# Fitting an antibody to a bacterial ammonia monooxygenase

The surface this antibody covers is a patch of strands and neighbouring loops on a bacterial ammonia monooxygenase, extending to the protein's acidic tail. The binder is an Fv, a pair of heavy-chain and light-chain variable domains.

Target sequence: MAKLMEIINGKTFSHIFFCPGCQCGHGVNVKPDNQAPVWTLVGTLDNPTVQPSIRVQSGNEHGPTVCHSFITDGKIQFLSDCTHALAGQTVELPDMDD

Starting design: VH: QVQLVQSGAEVKKPGSSVKVSCKASGGTFSDMAISWVRQAPGQGLEWMGWIIPGLDITNYAQKFQGRVIITADESSNTAYMELNSLKSEDTAVYYCAKSYFKILSPGSFLFDNIFDIWGQGTMVTVSS VL: DIVLTQTPLSLPVSLGDQASISCRSSQSLLSSNGENYLHWYLQKPGQSPKLLIYKASNRFSGVPDRFSGSGSGTDFTLKISRVEAEDLGVYFCSQSGYMTTATFGAGTKLELK

A model of the two together, with the target as the first chain:
């Protein structure tokens, strides 16, 4: 079951995933030709490793939010600076088609 | 206030194609996700697929893979559903519906298949 | 494939009755964040469906408080505390996977005795 979804013609994101900490979609780009920061994807879409870390900063009605993670071998490791309930935990990256 | 207005009813012969339009007003089209759902007479609801124009991505129900094409034209705020190789079993009311979609920040977005606004429906009748 | 099974398929009532509609999923709809991705729609005769309840228990804007949703995992219930004439129609439960698919139950027709 794929944990990343590839966006064939994406200009900002080449791949997207569901973040169980934020309960929303996040995107990364692996295409060096895009006008966007570039990550490295190794492994398969079923069992991905994405490098370097993924840091998403935003806000809500309670103040600033941070989601900071590593994706390794199909797992997502949340760093302690996350503002959501899974901070400091490692869980399976959810399947996109399940 | 978002409204979805669909094209008018169609009568088609088996083997032909139909293309139904769904025009959105009252919102920002690139921040919408549009699903197509059909309902055969006296039957339940059947999800066909969605498009997220702002991310330029689509997804189709497996039953319709290869027969359905969902597209969008951002200049006219209109989504389209084309169903090919029509059969009598494709006689149904076809709805477009807006799914919740929101860009939260750079690198994150929210989407689900929760249909909060529906079009009025388009009856497609397939008969010889 | 997630299958939603609604019971009953037809629910005859008198106005003012309490009504209860069940939806059972072949797989758990509970996500790791504690949310259940199960939703309820009402389709009145001759109309498009309308959202009533999202994520098991949240009433959509404008939905009267006589409607309530409950349940978790595989078993979900929609309750109407006092049925009014405007509540008659077909109720559908629906599940959604993130970024993937949606499915619907077969529907429950709420109708007058």
């Amino acid at each position: 079951m794929a944990k990343l979804m590839e966006i064939i013609n994406g200009k900002t994101f080449s791949h997207i995933f569901f973040c169980p900490g934020c309960q929303c979609g996040h995107g990364v780009n692996v295409k060096p030709d895009n006008q966007a920061p570039v990550w490295t994807l190794v492994g398969t879409l079923d069992n991905p490793t994405v490098q370097p870390s993924i840091r998403v900063q935003s806000g809500n009605e309670h103040g600033p939010t941070v989601c900071h993670s590593f994706i390794t071998d199909g797992k997502i490791q949340f760093l302690s600076d996350c503002t959501h309930a899974l901070a400091g935990q490692t869980v399976e990256l959810p399947d996109m088609d399940d | 206030q978002v409204q979805l207005v669909q094209s008018g009813a169609e009568v088609k012969k088996p083997g032909s194609s139909v293309k139904v339009s769904c025009k959105a007003s009252g919102g920002t089209f690139s921040d919408m996700a549009i699903s197509w759902v059909r309902q055969a007479p006296g039957q339940g609801l059947e999800w066909m697929g969605w498009i997220i124009p702002g991310l330029d991505i689509t997804n189709y129900a497996q039953k319709f893979q290869g027969r359905v094409i969902i597209t969008a034209d951002e200049s006219s705020n209109t989504a389209y559903m084309e169903l090919n190789s029509l059969k009598s079993e494709d006689t149904a009311v076809y709805y477009c519906a807006k799914s919740y979609f929101k860009i939260l920040s750079p690198g994150s977005f929210l989407f689900d298949n929760i249909f909060d606004i529906w079009g009025q429906g388009t009856m497609v009748t397939v008969s010889s | 494939d997630i299958v939603l099974t609604q019971t009953p398929l037809s629910l005859p009532v008198s106005l003012g009755d309490q009504a209860s509609i069940s939806c059972r999923s072949s797989q758990s709809l509970l996500s790791s964040n504690g949310e259940n991705y199960l939703h309820w729609y009402l389709q009145k005769p001759g109309q498009s469906p309308k959202l009533l309840i999202y994520k098991a228990s949240n009433r959509f804007s404008g939905v009267p408080d006589r409607f309530s949703g409950s349940g978790s995992g595989t078993d979900f219930t929609l309750k109407i505390s006092r049925v009014e004439a405007e509540d008659l129609g077909v109720y559908f439960c629906s599940q959604s996977g993130y970024m993937t698919t949606a499915t619907f139950g077969a529907g429950t027709k709420l109708e007058l005795k």

All structures and binding outcomes here are computed, and none has been checked by experiment. Residues are numbered sequentially along each chain, without an antibody numbering scheme. Each mutant is made from, and compared with, the best so far, called the working design.

## 1. What does arginine do at light-chain 101?

Light-chain Thr101Arg, in CDR-L3, is predicted to bind better. The starting design has no reliable placement on the target, whereas the mutant settles with Arg101 grazing target Asp98. A positive charge plausibly suits the acidic tail, and this becomes the working design.

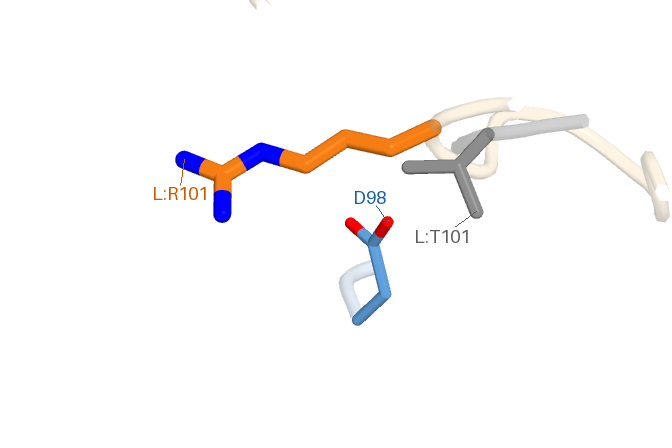
Light-chain Thr101Arg near target Asp98, with the old side chain gray, the new one orange and target residues blue. Dashes in these pictures mark polar contacts in a single prediction; the text counts only contacts that most of the models share.

## 2. How does a ring fare at light-chain 99?

Light-chain Met99Phe ranks about the same. Methionine rests against target Met96, and phenylalanine also reaches Ile16 and Gly25. Either hydrophobic side chain seems acceptable, so Met99 stays.

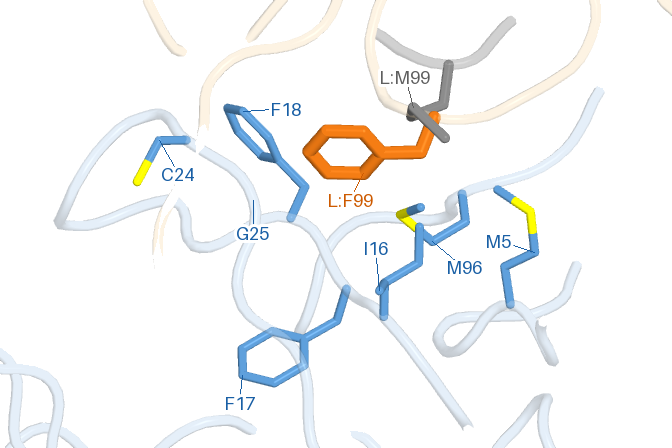
Light-chain Met99Phe with target residues including Ile16, Gly25 and Met96.

## 3. What if light-chain 100 loses its hydroxyl?

With light-chain Thr100Ile, predicted affinity is essentially unchanged. Threonine only brushes target Asp98, while isoleucine lies against Met96 and Asp97 in a shifted pose. The extra contact brings no net gain, and threonine remains.

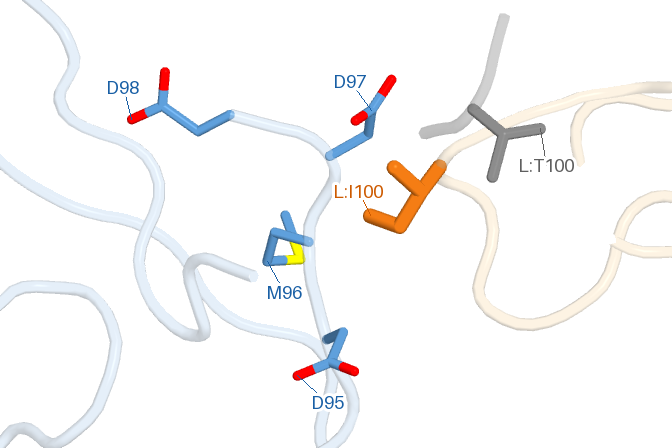
Light-chain Thr100Ile beside target Asp95, Met96, Asp97 and Asp98.

## 4. Does branching matter at heavy-chain 57?

Heavy-chain Ile57Leu leaves the ranking level. Both isomers make the same hydrophobic contact from CDR-H2 to target Ile7, which apparently tolerates either shape. Ile57 stays.

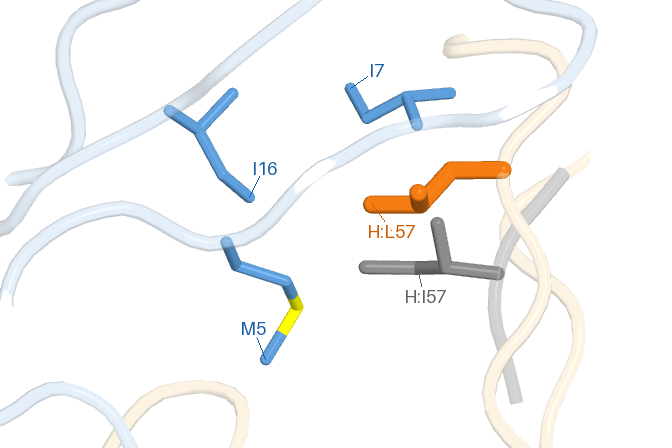
Heavy-chain Ile57Leu with target Met5, Ile7 and Ile16.

## 5. What does leucine do at heavy-chain 109?

Heavy-chain Phe109Leu is predicted to bind worse. This CDR-H3 phenylalanine covers target Phe13, Ile16, Gly25 and His26, and its backbone hydrogen-bonds to that of Gly25. With leucine, the complex has no dependable pose, suggesting that the broad ring anchors the loop. Phe109 stays.

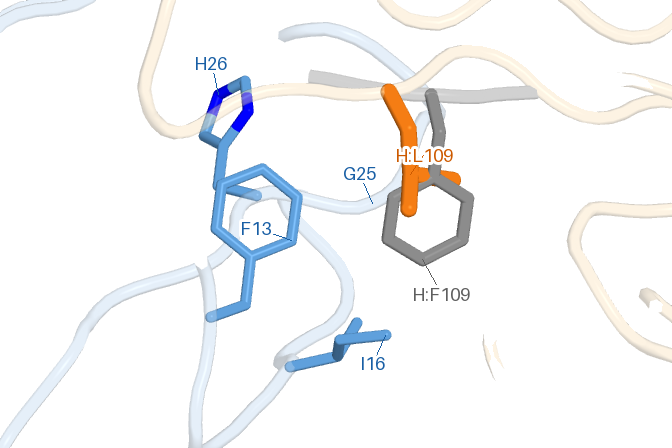
Heavy-chain Phe109Leu with target Phe13, Ile16, Gly25 and His26.

## 6. How does a charge fare at light-chain 33?

Light-chain Asn33Arg, in CDR-L1, makes little difference to predicted binding. Asparagine both touches and hydrogen-bonds to target Gln23, while arginine keeps only the touch. That bond appears dispensable, but the replacement offers no advantage and is dropped.

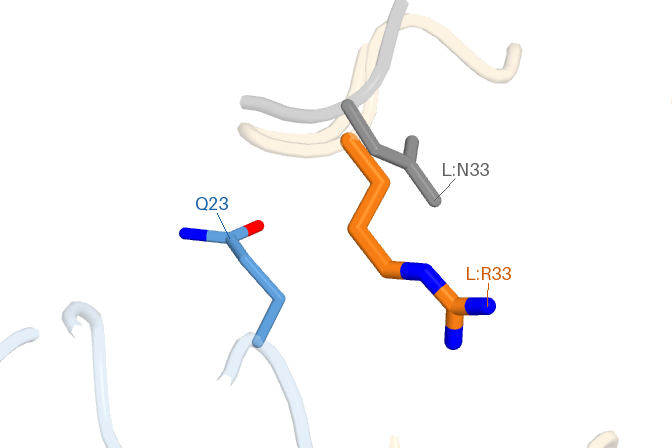
Light-chain Asn33Arg beside target Gln23, with the old binder overlaid on the new pose.

## 7. What happens with arginine at light-chain 37?

Light-chain Tyr37Arg ranks higher and joins the working design. Neither side chain holds a consistent contact with the target. However, light-chain Ser32, also in CDR-L1, gains hydrogen bonds to target Gln23 and the Pro20 backbone, so the benefit may come from repositioning the loop.

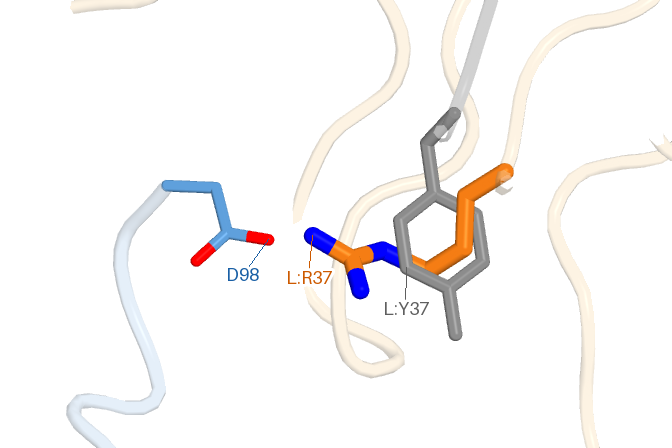
Light-chain Tyr37Arg with target Asp98.

## 8. What does a side chain do at heavy-chain 107?

Predicted affinity is higher with heavy-chain Gly107Gln, which is carried forward. Glutamine keeps glycine's backbone-to-backbone hydrogen bond with target Gly27 and now leans on Trp39. The position's backbone bond to target His26 disappears, as does the bond from heavy-chain Ser105 to the target Gln57 backbone. Covering the large tryptophan ring probably outweighs both losses.

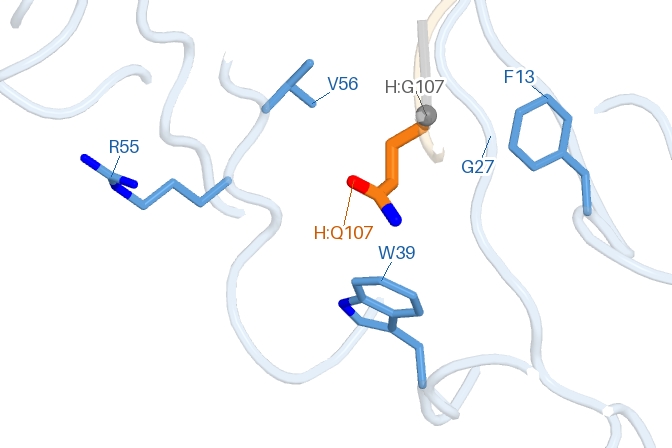
Heavy-chain Gly107Gln with target residues including Gly27, Trp39 and Val56.

## 9. How does lysine fare at heavy-chain 59?

Heavy-chain Asn59Lys ranks no higher or lower to speak of, and is set aside. Asparagine skims target Met5, and lysine also skims Asp97 and Asp98. Any attraction may be offset by two lost contacts: heavy-chain Phe109 with target His26, and light-chain Met99 with target Phe18.

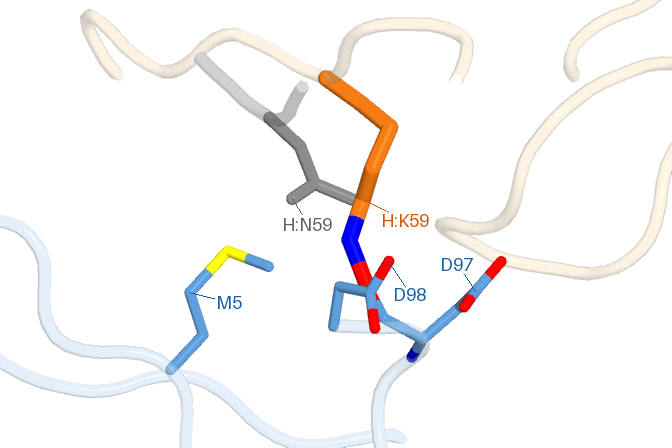
Heavy-chain Asn59Lys near target Met5, Asp97 and Asp98.

## 10. What if light-chain 31 becomes alanine?

Light-chain Ser31Ala ranks lower, so serine stays. Its hydroxyl hydrogen-bonds to target Gln23, which alanine's methyl can only brush. Heavy-chain Phe109 also loses contact with target His26. The missing polar bond is a likely cause, though perhaps not the only one.

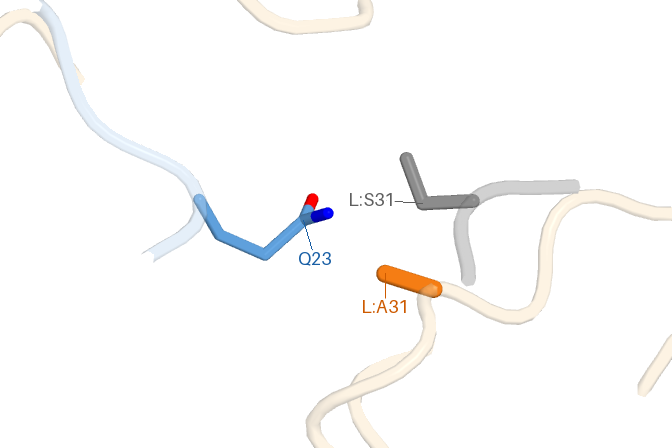
Light-chain Ser31Ala beside target Gln23.

## 11. Does the hydroxyl matter at light-chain 98?

Light-chain Tyr98Phe is predicted to bind about as well and is not kept. Tyrosine sits against target Phe18 and Pro94. Phenylalanine retains Phe18 and trades Pro94 for Gly25 and Met96, while light-chain Met99 loses its own contact with Phe18. The ring seems sufficient here.

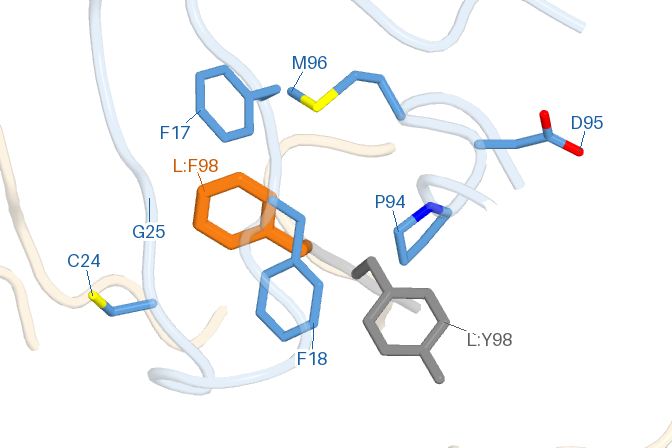
Light-chain Tyr98Phe with target residues including Phe18, Gly25, Pro94 and Met96.

## 12. What does tyrosine do at heavy-chain 109?

Predicted affinity is far lower for heavy-chain Phe109Tyr, which is discarded. Tyrosine keeps target Phe13, Ile16 and Gly25, including the backbone bond, but loses His26. Heavy-chain Leu104 and Gln107 even gain interactions, so contacts alone do not explain the size of the drop. One possibility is that the hydroxyl fits poorly in a snug, nonpolar site.

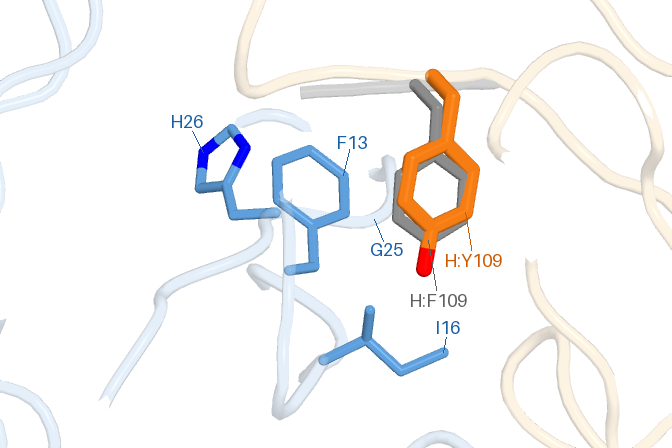
Heavy-chain Phe109Tyr with target Phe13, Ile16, Gly25 and His26.

## 13. How does threonine fare at heavy-chain 106?

Heavy-chain Pro106Thr is predicted to bind worse. Both residues only graze target Thr12 and Phe13. Heavy-chain Leu110 gains contact with target Cys24, but light-chain Ser32 loses its bond to target Pro20 and light-chain Met99 leaves target Phe18. Proline, which stays, may help by stiffening CDR-H3.

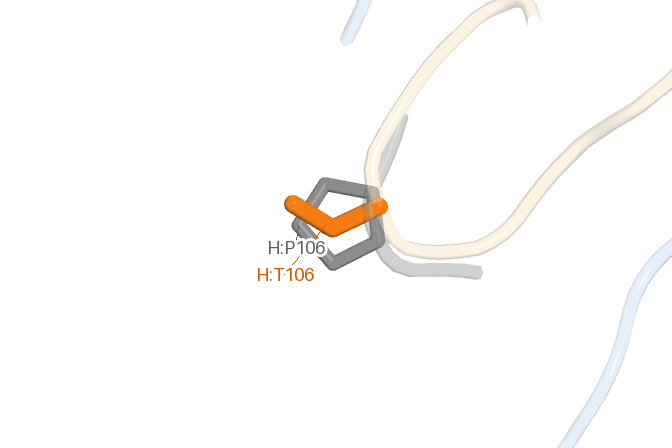
Heavy-chain Pro106Thr, with no target residue close enough to draw.

## 14. What does isoleucine do at heavy-chain 109?

Heavy-chain Phe109Ile ranks lower and is dropped. The contact and backbone bond with target Gly25 survive, but Phe13, Ile16 and His26 are out of reach. Light-chain Met99 moves from target Phe18 to Ile16, apparently without making up for the ring. Hydrophobicity alone seems insufficient here.

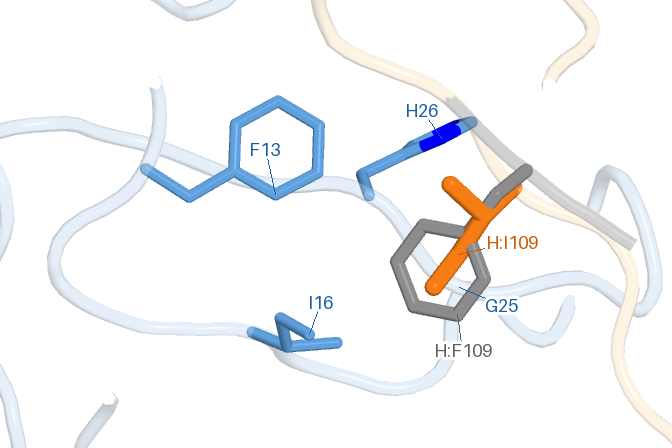
Heavy-chain Phe109Ile with target Phe13, Ile16, Gly25 and His26.

## 15. What do leucines do at heavy-chain 29 and 52?

Heavy-chain Phe29Leu + Ile52Leu is predicted to bind better, and both replacements are kept. These CDR-H1 and CDR-H2 positions have no lasting target contact before or after. Elsewhere, heavy-chain Leu104 and Leu110 meet target Cys24, and the Leu104 backbone bonds to target Ser58. Heavy-chain Phe109 loses target His26, and light-chain Ser32 loses its bond to target Pro20. The pair may reseat CDR-H3, but neither replacement can be credited alone.

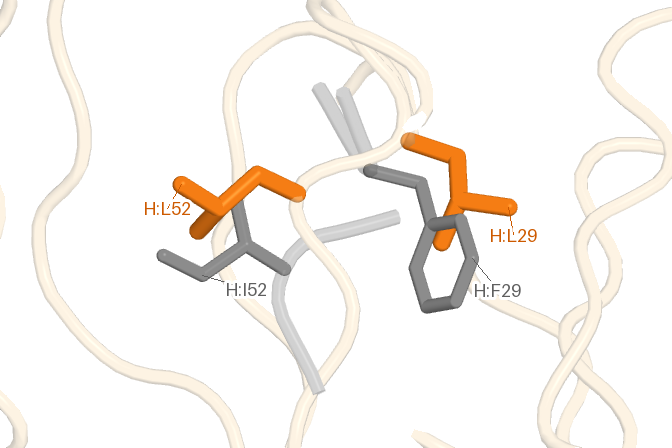
Heavy-chain Phe29Leu + Ile52Leu, with no target residue near enough to show.

## 16. Does length matter at heavy-chain 113?

Heavy-chain Asn113Gln lowers predicted affinity, so asparagine remains. Neither amide consistently touches the target, and the contacts offer no explanation. The extra methylene might disturb the shape of CDR-H3.

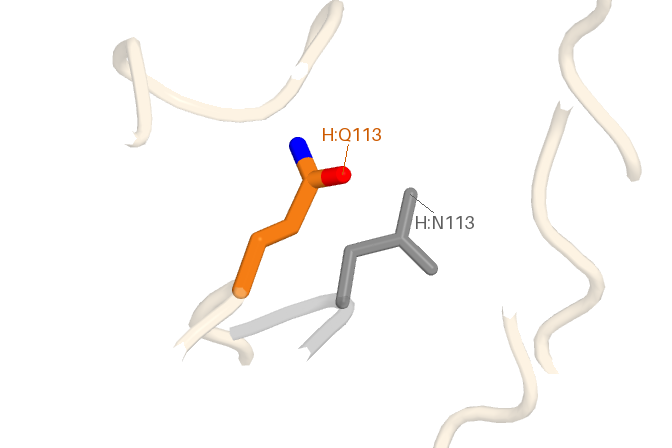
Heavy-chain Asn113Gln, with no target residue in drawing range.

## 17. What happens with tyrosine at light-chain 97?

Light-chain Gly97Tyr ranks higher and is adopted. Neither residue engages the target steadily, but neighbouring light-chain Tyr98 moves from target Phe18 and Pro94 to Asp95 and Met96. The light-chain Asp1 backbone gains a hydrogen bond to target Asp98, while heavy-chain Trp50 loses contact with target Met5. Replacing a flexible glycine may steer CDR-L3 toward the tail.

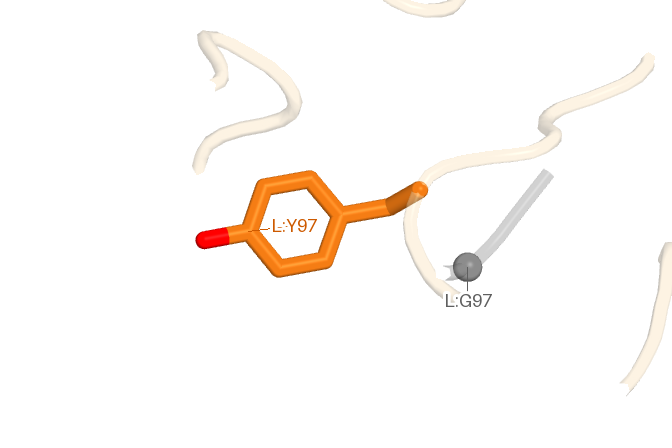
Light-chain Gly97Tyr, with no target residue close enough to draw.

## What does this target want from a binder?

Mutant 17 is the best overall, ranking far above the start with a confidently predicted interface. It carries heavy-chain Phe29Leu + Ile52Leu + Gly107Gln and light-chain Tyr37Arg + Gly97Tyr + Thr101Arg.

Final design: VH: QVQLVQSGAEVKKPGSSVKVSCKASGGTLSDMAISWVRQAPGQGLEWMGWILPGLDITNYAQKFQGRVIITADESSNTAYMELNSLKSEDTAVYYCAKSYFKILSPQSFLFDNIFDIWGQGTMVTVSS VL: DIVLTQTPLSLPVSLGDQASISCRSSQSLLSSNGENRLHWYLQKPGQSPKLLIYKASNRFSGVPDRFSGSGSGTDFTLKISRVEAEDLGVYFCSQSYYMTRATFGAGTKLELK

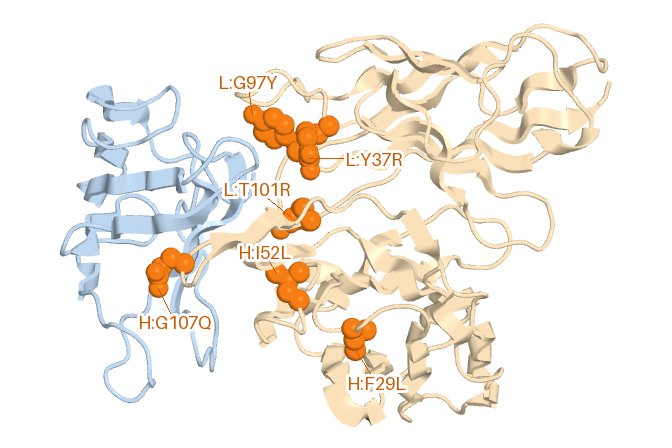
The final complex, with the target pale blue, the binder pale orange and side chains that differ from the start as orange spheres.

On the heavy chain, the predictions favor phenylalanine at 109, covering target Phe13, Ile16 and Gly25. Gln107 reaches target Trp39 and Val56, and these two binder residues form backbone bonds with Gly25 and Gly27 respectively. Leucines at heavy-chain 104 and 110 cover target Cys24, while hydrophobic heavy-chain Leu55 and Ile57 meet target Phe13 and Ile7.

On the light chain, they favor small polar residues at 31 to 33, facing target Gln23. For the tail, they favor an aromatic at light-chain 98, a hydrophobic residue at 99 against target Met96, and arginine at 101, which ends up in a salt bridge with target Asp97. The replacements kept without direct contacts suggest that loop support matters too.

The predictions argue against leucine, isoleucine and especially tyrosine at heavy-chain 109, threonine in place of heavy-chain Pro106, glutamine at heavy-chain 113, and removing the hydroxyl of light-chain Ser31.